# Substitutions in a nanobody against a Marivirga lumbricoides protein

Target sequence: MNKKCFFIPLVFFFILLSCKEEEVTQDIEAILSEIKVYPNPATEVIYFKLENRLEEAISFEIIDVSGKTELSGQVSFKNSEEQSIEIGHLKGGLYLIYFKLDNAETVKQIIKDDL

Starting nanobody (VHH): DVQLVESGGGLVQAGGSLRVSCAASGRSISDYAMGWFRQAPGKEREFVAAINKSDGVTYYADSVKGRFTISRDSAKNTVYLQMNSLKPEDTAVYYCAAASDTRGFLPYSEDGYDYWGQGTQVTVSS

The target is a secretion system C-terminal sorting domain-containing protein from Marivirga lumbricoides, or possibly one domain of it. The site consists mostly of strands, including target residues F60, E61, L71 to V75 and Q83 to E86, with S76 and H89 in loops. Numbering runs sequentially along each chain and follows no antibody scheme.

At the start, binder residues G56, T58 and Y60 form backbone hydrogen bonds with target S76, Q74 and S72, much like neighbouring strands in a sheet. Binder V57 and Y59 rest on a largely hydrophobic patch, binder K65 forms a salt bridge with target E61, and CDR3 reaches target L71 and H89.

All structures and changes in binding here are computed, not measured. Each variant is built on and compared with the working design, the best one so far.

1. Binder G56, in CDR2, has no side chain and bonds to target S76 through its backbone. Briefly, what does G56N do to binding? Prediction: It impairs it, so glycine stays. Asparagine keeps the backbone bond and leans on target Q83. Elsewhere, hydrogen bonds come and go, and packing on target F60 and Q74 is lost. These mixed changes offer no clear explanation.

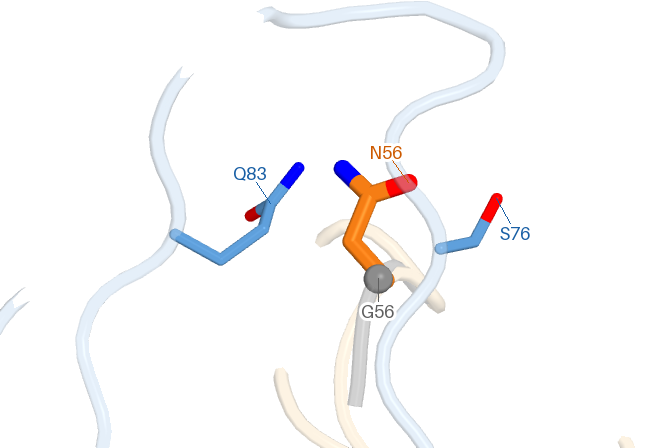
G56N beside target S76 and Q83, with the old residue in gray, the new one in orange and the target's residues in blue. Each close-up shows one of several predicted models, with close polar atoms joined by dashes; the description keeps to bonds found in a majority of the models.

2. Binder Y108, in CDR3, lies against target L71. Does Y108I do anything to binding at all? Prediction: Yes, it weakens it greatly, and the substitution is dropped. The variant cannot be placed reliably on the target, so there are no new contacts to read. Isoleucine branches right beside the backbone, which may not suit the shape of this loop.

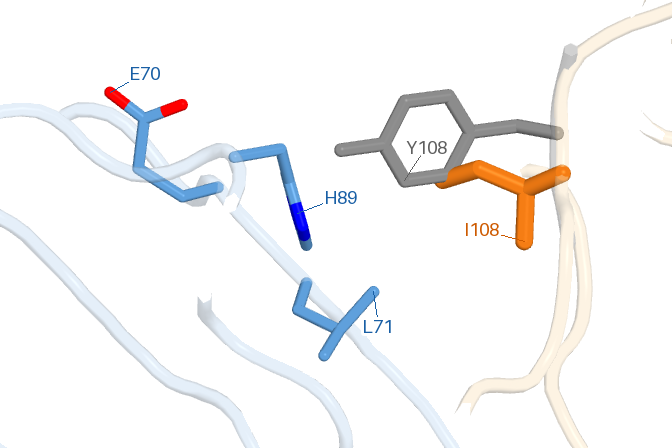
Y108I laid onto the earlier design's pose, with target E70, L71 and H89.

3. Back in CDR2, binder G56 still offers only its backbone bond to target S76. Does G56D compromise binding relative to the working design? Prediction: No, it is an improvement, and G56D is carried forward. Aspartate preserves that bond, and both rests against and hydrogen-bonds to target Q83. Binder T58 gains a bond to the target Q74 backbone, and binder P107 meets target E86, while packing on target F60 and Q74 is lost. The similarly sized asparagine also touches Q83 without helping, so the added hydrogen bond or the negative charge probably makes the difference.

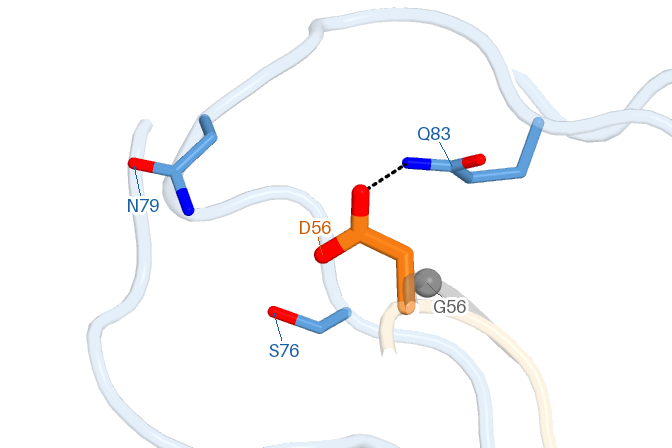
G56D with target S76, N79 and Q83.

4. Next door, binder V57 nestles against target Q83 and I85. In the model, does V57Q tighten or loosen the complex? Prediction: It loosens it severely, so valine remains. No dependable binding arrangement emerges. A compact, nonpolar side chain plausibly fits beside target I85 better than a longer one whose amide needs hydrogen-bond partners.

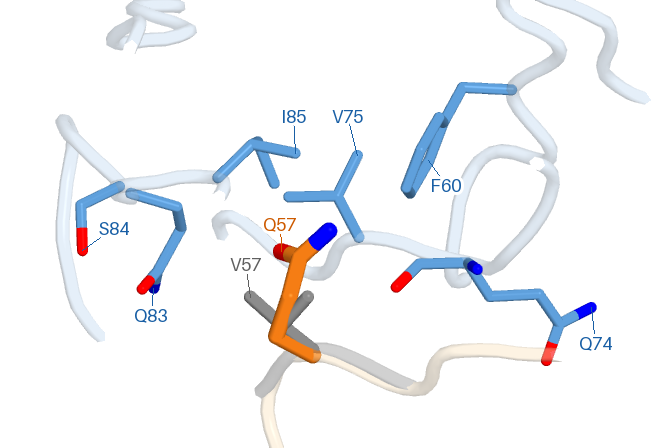
V57Q laid onto the earlier design's pose, with target F60, Q83 and I85 among the residues drawn.

5. In the working design, binder L106 in CDR3 only grazes target E86. Would you expect L106N to push affinity up or down? Prediction: Up, and the working design becomes G56D+L106N. Asparagine settles against target H89. Binder V57 and Y59 regain target F60, and binder K65 bonds to target S72, although binder P107 and Y108 lose contacts with target E86 and H89, respectively. A polar amide may suit the histidine's surroundings better than leucine does, and the shifts elsewhere may contribute.

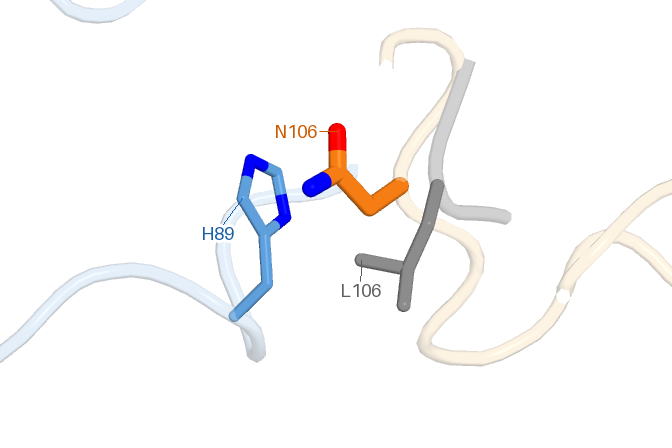
L106N with target H89, the old binder laid onto the new pose.

6. Binder R103, also in CDR3, makes only glancing contact with target E86. In short, how does R103I affect binding? Prediction: It impairs it, and arginine is retained. Isoleucine finds no lasting partner, and two hydrogen bonds vanish: binder G104 to target E86, and binder K65 to target S72. Arginine may help hold the loop near the acidic E86, since opposite charges attract even without close packing.

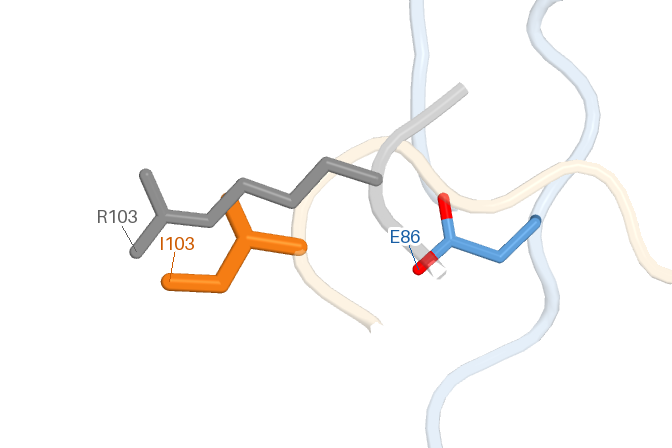
R103I with target E86.

7. Binder G104, the next CDR3 residue, hydrogen-bonds to target E86 through its backbone. Does G104R make any difference to binding? Prediction: Yes, it weakens it, and is set aside. Arginine keeps the backbone bond and adds both packing and a salt bridge with target E44, so the contacts do not explain the result. Perhaps the loop needs a conformation that glycine adopts more easily.

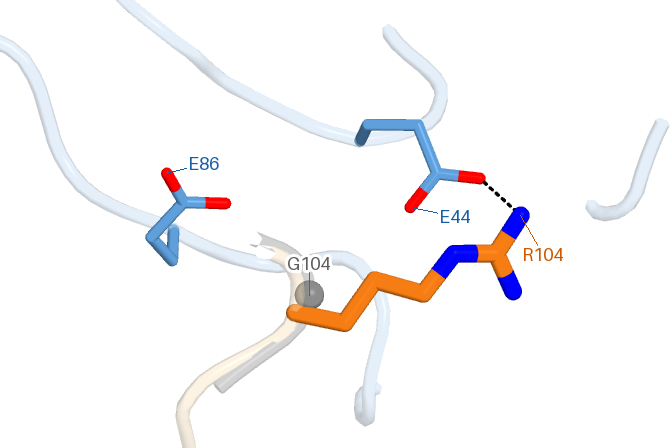
G104R with target E44 and E86.

8. Binder Y59, in CDR2, sits against the aromatic target F60. Does Y59R compromise binding? Prediction: Yes, badly, so tyrosine stays. The modelled placement is too uncertain to assign contacts. The likely problem is exchanging a broad ring for a charged group on a hydrophobic surface, where shedding water from that charge is costly.

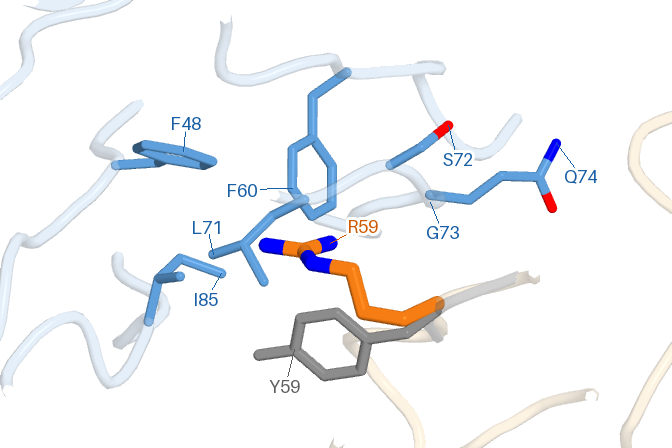
Y59R laid onto the earlier design's pose, with target residues including F48, F60, L71 and I85.

9. Binder T58, in CDR2, holds the backbone of target Q74 through both its own backbone and its hydroxyl. Does T58I tighten or loosen the modelled complex? Prediction: It loosens it, and the working design is unchanged. The backbone pairing survives, but isoleucine cannot make the side-chain bond, and binder K65 loses its bond to target S72. Both side chains branch in the same way, which points to the missing hydroxyl as a likely cause.

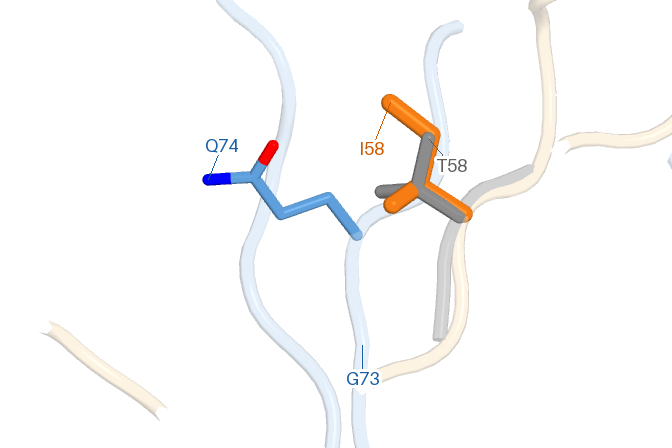
T58I with target G73 and Q74.

10. Binder T58 therefore still has its backbone and hydroxyl bonds to target Q74. Which way do you think T58Y moves affinity? Prediction: Down, by a large margin, and threonine is kept. Tyrosine maintains the backbone pairing and lies against target Q74, while binder Y59 gains target L71. Yet the side-chain bond is again missing. Tyrosine's hydroxyl probably sits too far out to replace it, and the ring's bulk may add to the cost.

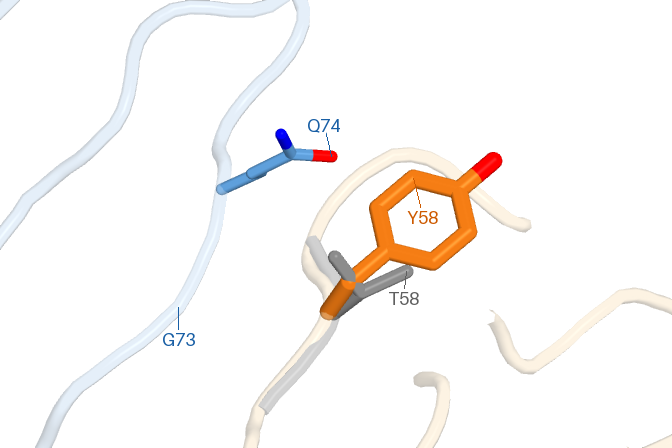
T58Y with target G73 and Q74.

11. Binder N106, in CDR3, rests against target H89. Briefly, what does N106S mean for binding? Prediction: It impairs it, so asparagine stays. Serine makes no consistent target contact. Binder G104 and K65 lose their hydrogen bonds to target E86 and S72, though binder Y59 and Y60 gain contacts with target L71 and S72. Polarity alone seems insufficient, as serine may be too short to reach the histidine.

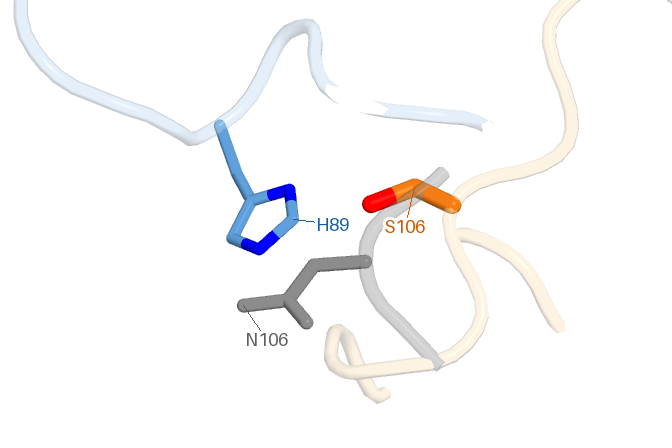
N106S with target H89.

12. Binder Y108, in CDR3, now touches target L71 and hydrogen-bonds to the backbone of target S72. Does Y108G change binding at all? Prediction: Yes, it strengthens it, making the working design G56D+L106N+Y108G. Glycine has no stable contact of its own, but binder Y59 and P107 both close onto target L71. The gain comes even though binder K65 loses its bond to target S72 and binder D62 approaches the like-charged target E61. Glycine may give its neighbours room or flexibility to settle, which the branched isoleucine would not.

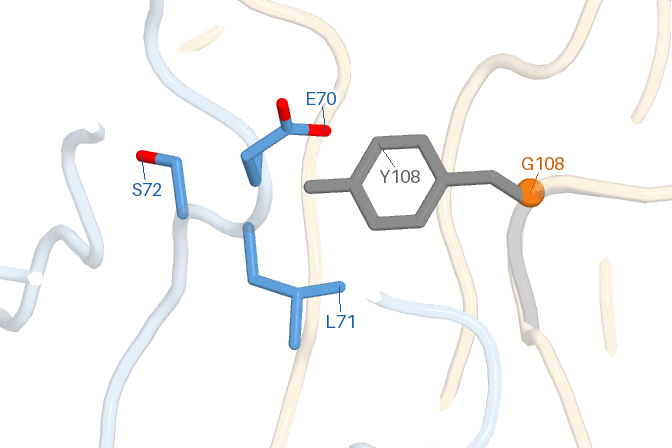
Y108G with target E70, L71 and S72.

13. Binder F105, in CDR3, just brushes target E86 and H89. Does F105K compromise binding relative to the working design? Prediction: No, it roughly matches it, and is not adopted. Lysine only skims target E86, forming no salt bridge, and binder D62 is no longer close to target E61. Neither side chain engages the target much, which probably accounts for the tolerance.

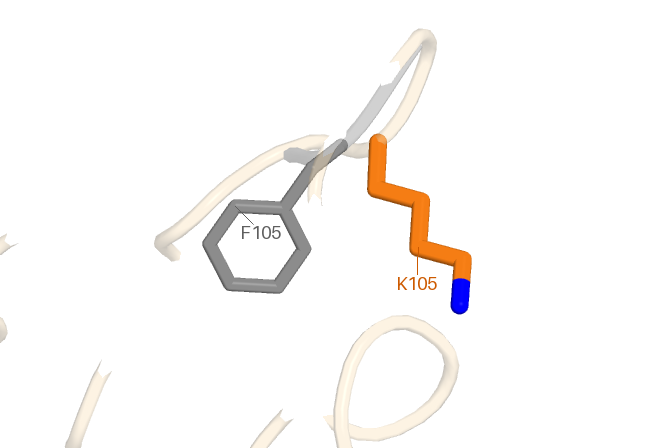
F105K, with no target residue close enough to be drawn.

14. Binder G104 still links CDR3 to target E86 by a backbone hydrogen bond. In the model, does G104L make the complex tighter or looser? Prediction: Looser, so glycine remains. Leucine loses the bond and hardly reaches E86. Since arginine keeps that bond and also fares worse, the shared problem may be placing a large side chain here at all.

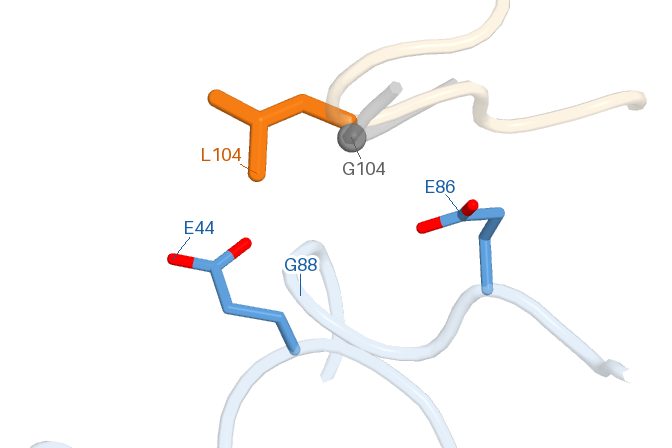
G104L with target E44, E86 and G88.

15. Binder Y59, in CDR2, now spans target F60, L71 and I85. Would you say Y59M sends affinity up or down? Prediction: Sharply down, and tyrosine is retained. Methionine reaches target F60 and I85 but not L71, which binder P107 also loses. Hydrophobic character alone appears inadequate. Taken with Y59R, this suggests that the patch prefers a broad, rigid ring.

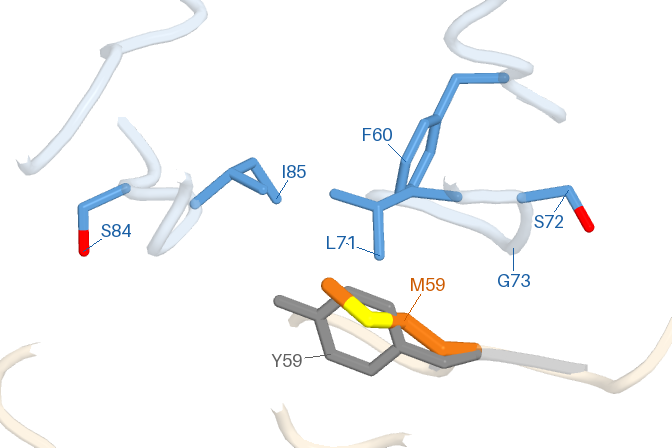
Y59M with target residues including F60, L71 and I85.

The best design overall is G56D+L106N+Y108G, which is predicted to bind far better than the start and has a confidently modelled interface.

Final sequence: DVQLVESGGGLVQAGGSLRVSCAASGRSISDYAMGWFRQAPGKEREFVAAINKSDDVTYYADSVKGRFTISRDSAKNTVYLQMNSLKPEDTAVYYCAAASDTRGFNPGSEDGYDYWGQGTQVTVSS

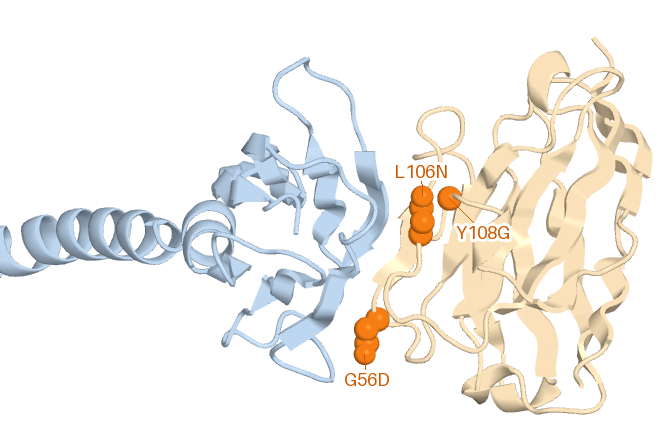
The whole final complex, with the target in pale blue, the binder in pale orange and the side chains that differ from the start as orange spheres.

The predictions favor a binder that pairs its backbone at positions 56, 58 and 60 with target S76, Q74 and S72. Along that stretch, they prefer aspartate at 56 to bond with target Q83, and threonine at 58 for a hydroxyl within reach of the target backbone. A compact, nonpolar V57 and an aromatic Y59 on the binder together cover target F60, L71 and I85. Binder K65 keeps its salt bridge with target E61, though no variant tests it directly.

In CDR3, the predictions favor arginine at 103 and glycine at 104 near target E86, and asparagine at 106 against target H89. Glycine at 108 appears to let binder P107 and Y59 reach target L71, while position 105 accepts either phenylalanine or lysine.

The largest predicted losses come from putting a long polar residue at binder position 57, a bulky ring at 58 or isoleucine at 108, or from removing the ring at 59. Large side chains at 104 are also best avoided, even when they add a salt bridge.